The starting design is a 124-residue nanobody (VHH) modelled against the toxin HicA from Bacillota. It sits across a largely helical surface where the two ends of the target chain come together.

Target sequence: MGRDEKLYEKIKNNPKSVTFEEIDRLLVNVAGFTKRNGSRASHFFYKHEKLKDINGFVNIPYAKPIKSIYIKKAIKAFEEVMGL

Starting design: EVQLLESGGGEVQPGGSLRLSCAASGFTFSVYTMSWYRQAPGKQREWVSYITARGSIDYAESVKGRFTISRDNAKNTLYLQMSSLRAEDTAVYYCAKAYFRARDPRDPSGVSMWGQGTLVTVKP

Here is the predicted structure of the unmutated complex.
């Protein structure tokens, strides 16, 4: 299994144990999301032109741990962008 | 651990039918393109069929109309229904999982995992 697939599978199957670095790498490096800082510190917003909602974004707070609801939403957006 | 385990091979007379199964484990089966390949004695492994995560299907010209690929995502199982079998279909049949970034699902270089194979013998 390739490196990018291992990262995806780890996050998908362990959404309560995901670091910011892991989800950031999946969204940016694997799927090509563009990252923006939010107006509030420690929140990052990710956009991608292939999202069905052209004004949609993924919000990831920097936290240890990141609440799994954010990870699950991010994974759904990743799957949409990747055609999965 | 990631596994692909084929079953359903055996001996059959010309014109007969077999159903191959591939049990998958250790990965999110539903999101990957899955394929069947085959390798006859002394020949290179060749693509037979694929089915994508979204359900798009294609077949090698030599098997069109005789073979049907399908998947059951609830059971993590890939199938190949083979009918009207011919001697030239004799081969080891392999289940294959593609990389989710693979460009051509018919190209074996895009396969990330292979099963160990199941032998299909069509008597002459």

Numbering runs sequentially along each chain and follows no antibody scheme. In the binder's CDR1, T28 and Y32 hydrogen-bond to target E9, while V31 rests against target Y8 and L84. R54 of CDR2 bonds to the backbone of target G83. In CDR3, K97 and R101 form salt bridges with target E5 and D4, respectively, Y99 lies against target G2 and E5, and F100 meets a patch that includes target Y8, F78 and L84.

Every structure here, and the direction of every change in binding, is a computational prediction that has not been checked by measurement. Each mutant is compared with the parent sequence, the best design up to that point.

## V31S

The substitution V31S in CDR1 is computed to be favorable. Valine makes only nonpolar contact with target Y8 and L84, whereas the smaller serine forms a hydrogen bond to Y8. That bond plausibly outweighs the hydrocarbon surface given up, and S31 enters the parent sequence.

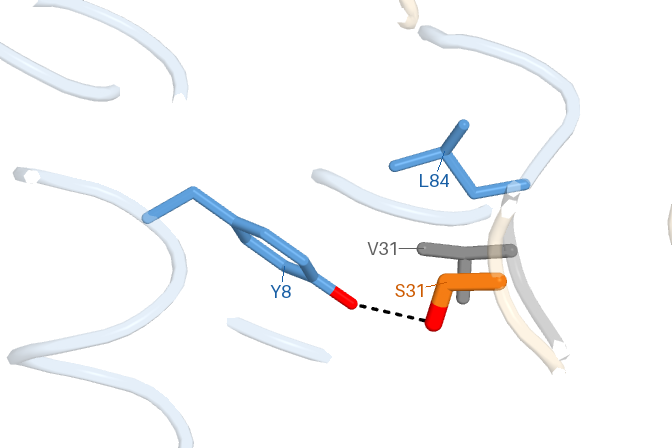
V31S beside target Y8 and L84, with the old side chain in gray, the new one in orange and target residues in blue. Throughout, dashed lines are the polar contacts of just the one model drawn; some don't hold up in repeat predictions, and the text doesn't count them.

## S31A

At the same position, S31A is computed to be unfavorable. Alanine still touches target Y8 but has no hydroxyl with which to bond to it, and binder F100 also loses contact with target F78. The comparison suggests that serine contributes more than small size, and it stays.

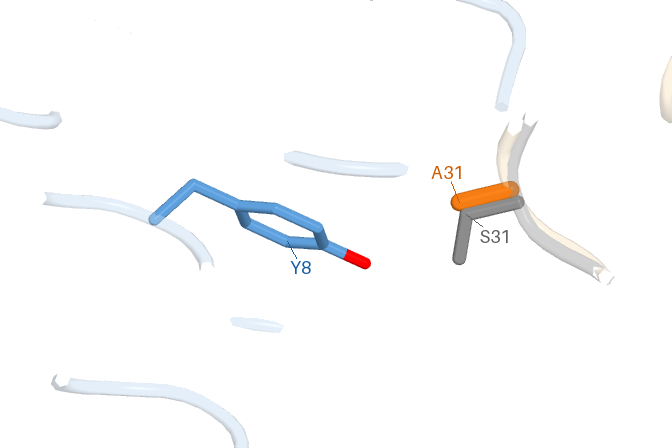
S31A next to target Y8.

## Y32R

Y32R, one residue further along CDR1, is computed to be strongly unfavorable. The tyrosine lies against target E5 and hydrogen-bonds to E9. Arginine might seem a natural partner for these glutamates, yet the mutant cannot be placed reliably on the target. Complementary charge apparently does not replace the fit of the ring and its hydroxyl, so Y32 remains.

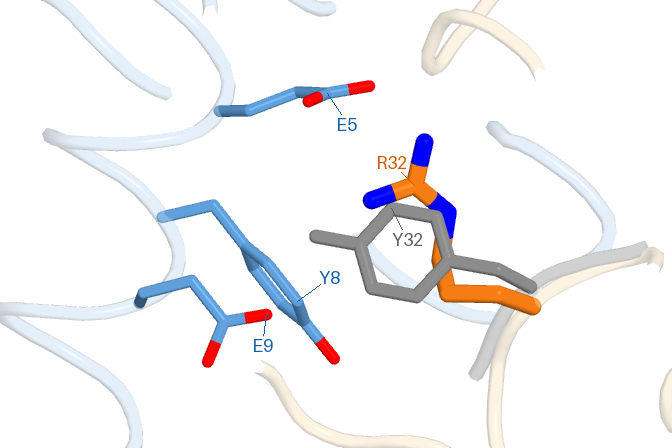
Y32R laid onto the parent's pose, with target E5, Y8 and E9.

## F100A

In CDR3, F100A is computed to be highly unfavorable and is not kept. Phenylalanine touches target D4, E5, Y8, V30, F78, M82 and L84, and its backbone bonds to E5. No dependable complex emerges with alanine, probably because a methyl group leaves most of this largely hydrophobic patch uncovered.

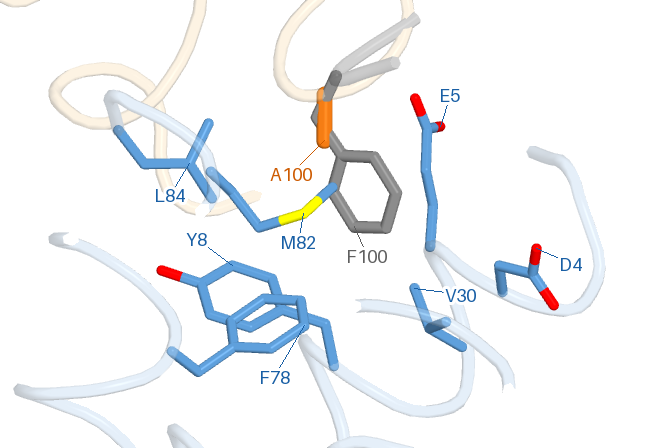
F100A superposed on the parent's pose, among target residues including Y8, F78, M82 and L84.

## S112D

The CDR3 substitution S112D is computed to be favorable and is carried forward. Serine only grazes target E5, while aspartate rests against target M1 and hydrogen-bonds to the backbone of G2. Binder T28 also gains contact with target K12. These gains appear to outweigh the costs: the new carboxylate lies near the like charge of E5, and binder K97 loses its salt bridge to that glutamate.

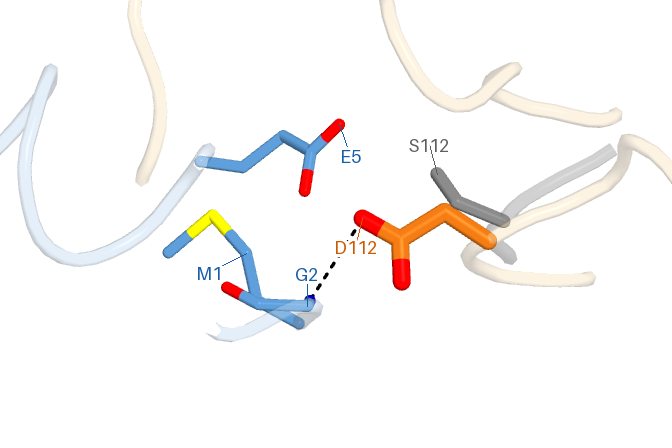
S112D with target M1, G2 and E5.

## S31D

Back in CDR1, S31D is computed to be strongly unfavorable. In the parent, serine bonds to target Y8 and fits against both Y8 and L84; with aspartate, the binder's placement becomes uncertain. A carboxylate is costly to strip of water, which may make it a poor neighbor for these largely nonpolar side chains. Serine is retained.

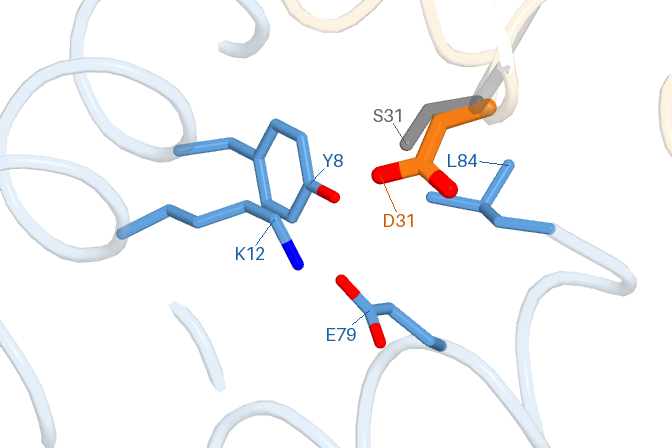
S31D laid onto the parent's pose, near target Y8, K12, E79 and L84.

## F100K

F100K is computed to be unfavorable by a wide margin, leaving the parent sequence unchanged. The phenyl ring here contacts target E5, Y8, F78, M82 and L84. Lysine could in principle pair with E5, but the mutant yields no convincing complex. The likely difficulty is that a flexible, charged chain covers the hydrophobic residues poorly.

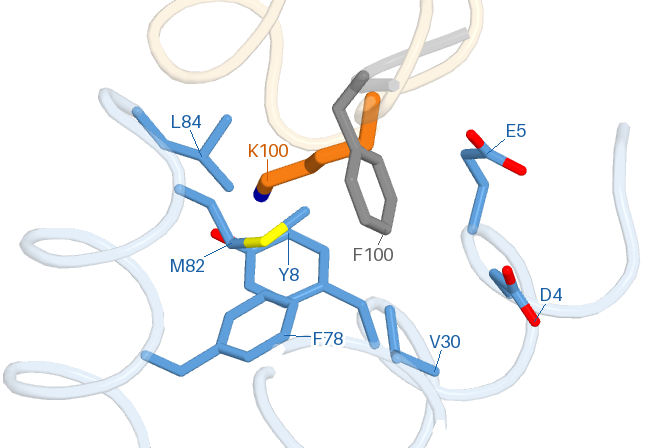
F100K overlaid on the parent's pose, with target residues including D4, E5, Y8 and F78.

## K97M

Replacing the CDR3 lysine, in K97M, is computed to be highly unfavorable. In the current parent K97 only brushes target M1 and E5, so its direct contacts do not explain why the mutant lacks a reliable placement. Its charge may help offset nearby acidic groups, or the side chain may support the loop's shape. K97 is kept.

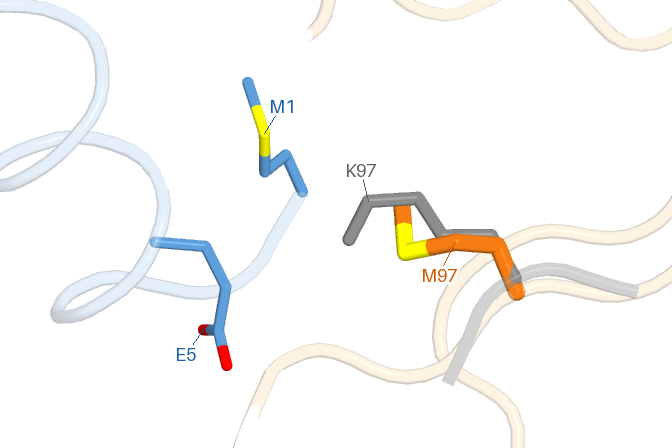
K97M laid onto the parent's pose, beside target M1 and E5.

## Y99F

Y99F in CDR3 is computed to be roughly neutral. Tyrosine leans on target E5, and phenylalanine leans on target G2 instead. The hydroxyl makes no hydrogen bond to the target, which may be why its removal matters little. With no clear gain, the parent sequence keeps Y99.

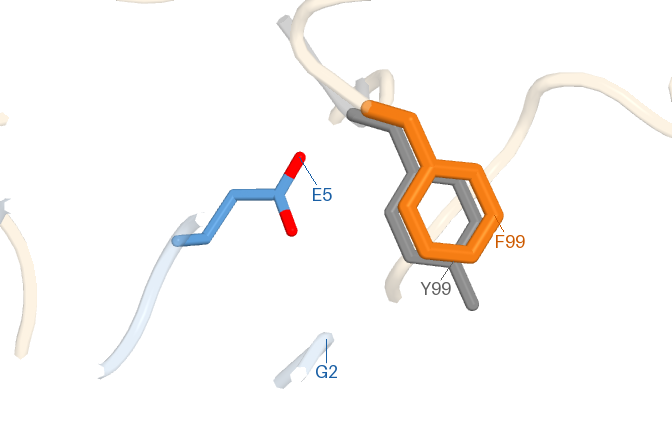
Y99F with target G2 and E5.

## R101K

The conservative CDR3 substitution R101K is computed to be favorable. In the parent, arginine forms a salt bridge with target D4. Lysine gives this up, hydrogen-bonds to the backbone of target N29 and V30, and lies against V30. Its compact ammonium group may suit those backbone carbonyls, and K101 joins the parent sequence.

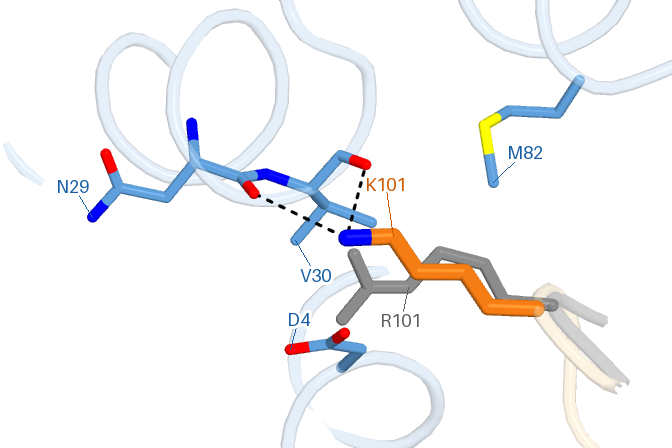
R101K among target D4, N29, V30 and M82.

## D112H

D112H is computed to be strongly unfavorable. Aspartate touches target M1 and bonds to the backbone of G2, whereas the histidine mutant has no well-defined position on the target. Removing the like charge near target E5 is evidently not enough. The bulkier, mostly neutral ring probably suits the start of the target chain less well, and D112 stays.

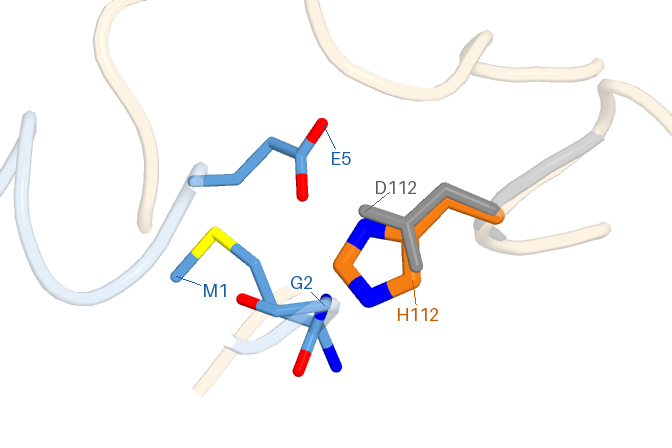
D112H superposed on the parent's pose, with target M1, G2 and E5.

## S31F

An aromatic substitution in CDR1, S31F, is computed to be highly unfavorable and is set aside. Phenylalanine cannot reproduce serine's hydrogen bond to target Y8, and no trustworthy complex is obtained. Although target Y8 and L84 offer nonpolar surface, serine already touches both, so there is probably too little room for a ring.

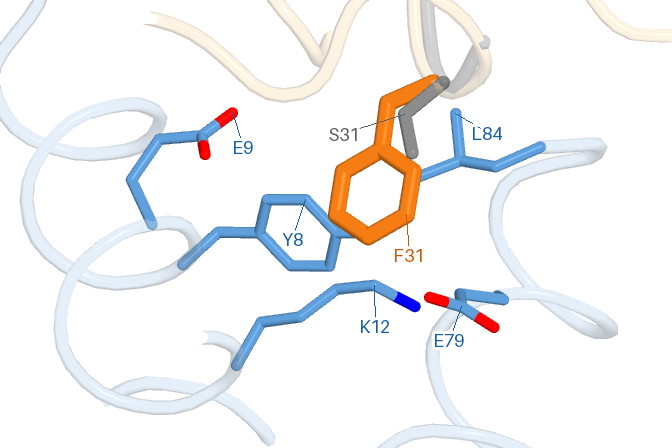
S31F laid onto the parent's pose, near target Y8, E9, K12, E79 and L84.

## F100L

F100L is computed to be favorable, and the mutant becomes the parent sequence. Leucine preserves the backbone bond to target E5 and the contacts with E5, Y8, F78 and L84, while releasing D4 and M82. Binder K101 picks up target M82 but loses its bonds to the backbone of N29 and V30. The contacts alone do not explain the gain. Set beside alanine and lysine, however, leucine suggests that position 100 needs hydrophobic bulk and can do without aromaticity.

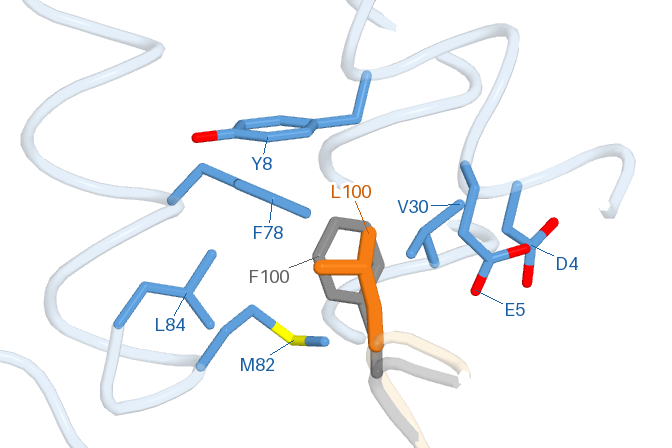
F100L among target residues including E5, Y8, F78, M82 and L84.

## A53V

In CDR2, A53V is computed to be strongly unfavorable. Both side chains touch target L84, but the surrounding interface shifts. Binder T28 gains contacts with target E9 and N13, and the backbone of binder S30 bonds to target K12. Meanwhile the hydrogen bonds from binder S31 to target Y8 and from binder R54 to target G83 break, and framework V2 leaves target M1. The branched side chain seems to push the binder out of register, so A53 remains.

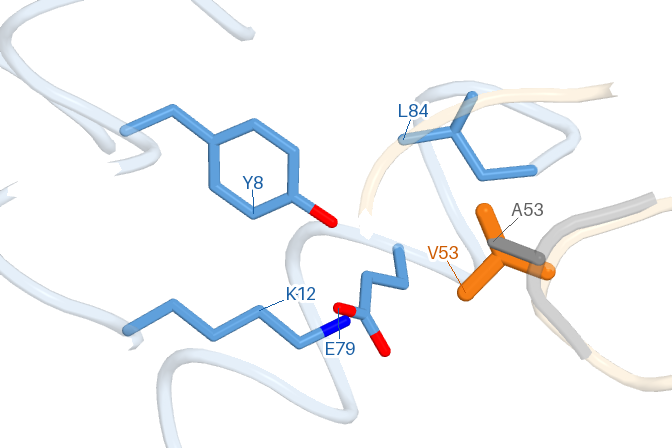
A53V with the parent laid onto the mutant's pose, showing target Y8, K12, E79 and L84.

## Y32W

Y32W is computed to be unfavorable by a large margin. Tyrosine lies along target E5 and E9 and bonds to E9, while the tryptophan mutant cannot be positioned with confidence. Indole is larger and carries its hydrogen-bond donor in a different place, so it probably cannot match that geometry. The parent sequence keeps tyrosine.

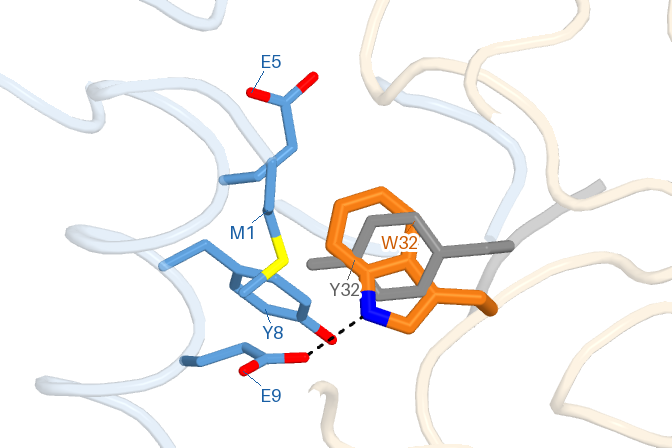
Y32W beside target M1, E5, Y8 and E9.

## D112N

The nearly isosteric D112N is computed to be highly unfavorable and is not adopted. Asparagine loses the bond to the backbone of target G2 and only skims M1. Binder V2 also parts from M1, and binder Y32 no longer lies snugly against target E9. Since serine and histidine likewise fall short of aspartate, the negative charge seems important, perhaps through attraction to the amino terminus of the modelled target chain.

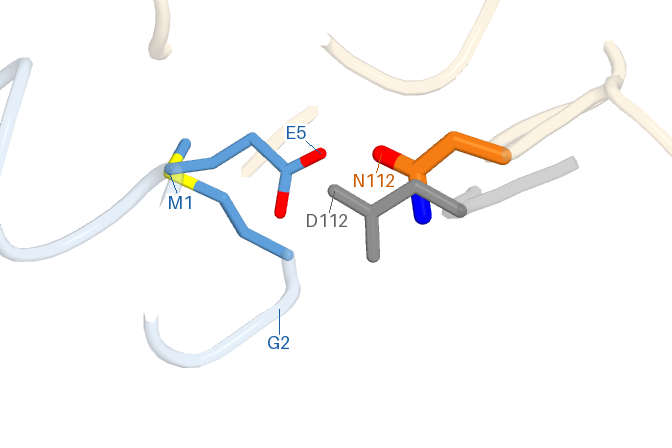
D112N with target M1, G2 and E5.

## M113V

M113V, at the end of CDR3, is computed to make little difference. Methionine and valine each make only glancing contact with target M1, consistent with a position at the margin of the interface. M113 stays in the parent sequence.

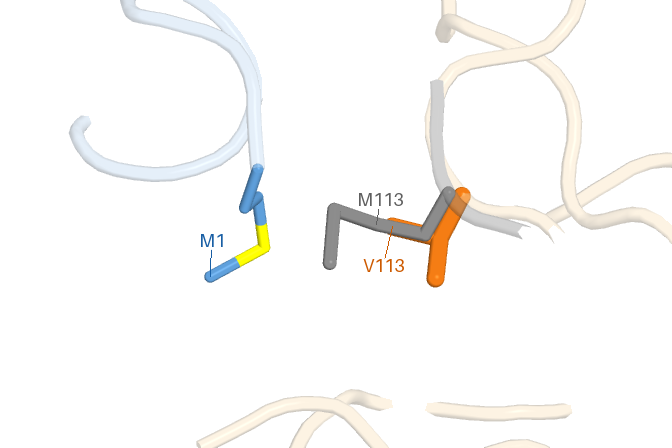
M113V next to target M1.

## A53I

The substitution A53I is computed to be strongly unfavorable. Isoleucine keeps alanine's contact with target L84 and also reaches E79, while binder T28 gains contacts with target E9 and N13, and binder L100 with target D4. As with valine, though, binder S31 and R54 lose their bonds to target Y8 and G83, and binder V2 separates from target M1. Added bulk again appears to displace more useful interactions, and alanine is retained.

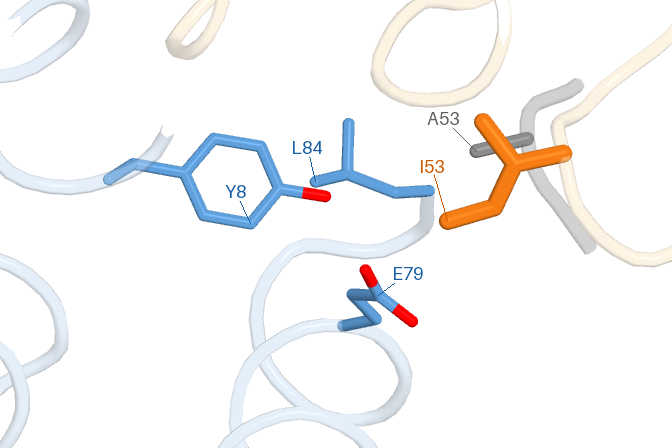
A53I with the parent laid onto the mutant's pose, showing target Y8, E79 and L84.

## The resulting interface

The best design of the series carries V31S, F100L, R101K and S112D. It is predicted to bind far better than the starting design, and its interface is modelled with confidence.

Final sequence: EVQLLESGGGEVQPGGSLRLSCAASGFTFSSYTMSWYRQAPGKQREWVSYITARGSIDYAESVKGRFTISRDNAKNTLYLQMSSLRAEDTAVYYCAKAYLKARDPRDPSGVDMWGQGTLVTVKP

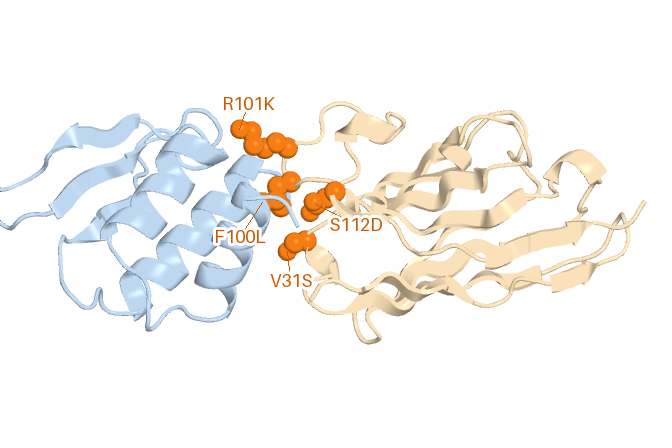
The whole final complex, with the target in pale blue, the binder in pale orange and the side chains that differ from the start as orange spheres.

Against this face of HicA, the predictions favor a hydrophobic center surrounded by closely fitted polar contacts. Binder position 100 calls for a substantial nonpolar side chain against target Y8, F78 and L84, with leucine preferred to phenylalanine. In CDR1, the small, neutral S31 bonds to target Y8, and Y32 joins T28 in bonding to target E9. In CDR2, a small residue at 53 appears to let R54 reach the backbone of target G83. CDR3 fares best with aspartate at 112 facing target M1 and G2, lysine at 101 beside target V30 and M82, and lysine retained at 97 despite its slight contact. Positions 99 and 113 tolerate the conservative changes tried.

The predictions disfavor a very small or charged residue at binder position 100, a ring or a carboxylate at 31, branched bulk at 53, arginine or tryptophan at 32, and loss of the charge at 97 or 112. Although the site is rich in acidic residues, the computed preferences follow local shape and hydrogen-bond geometry more closely than overall charge.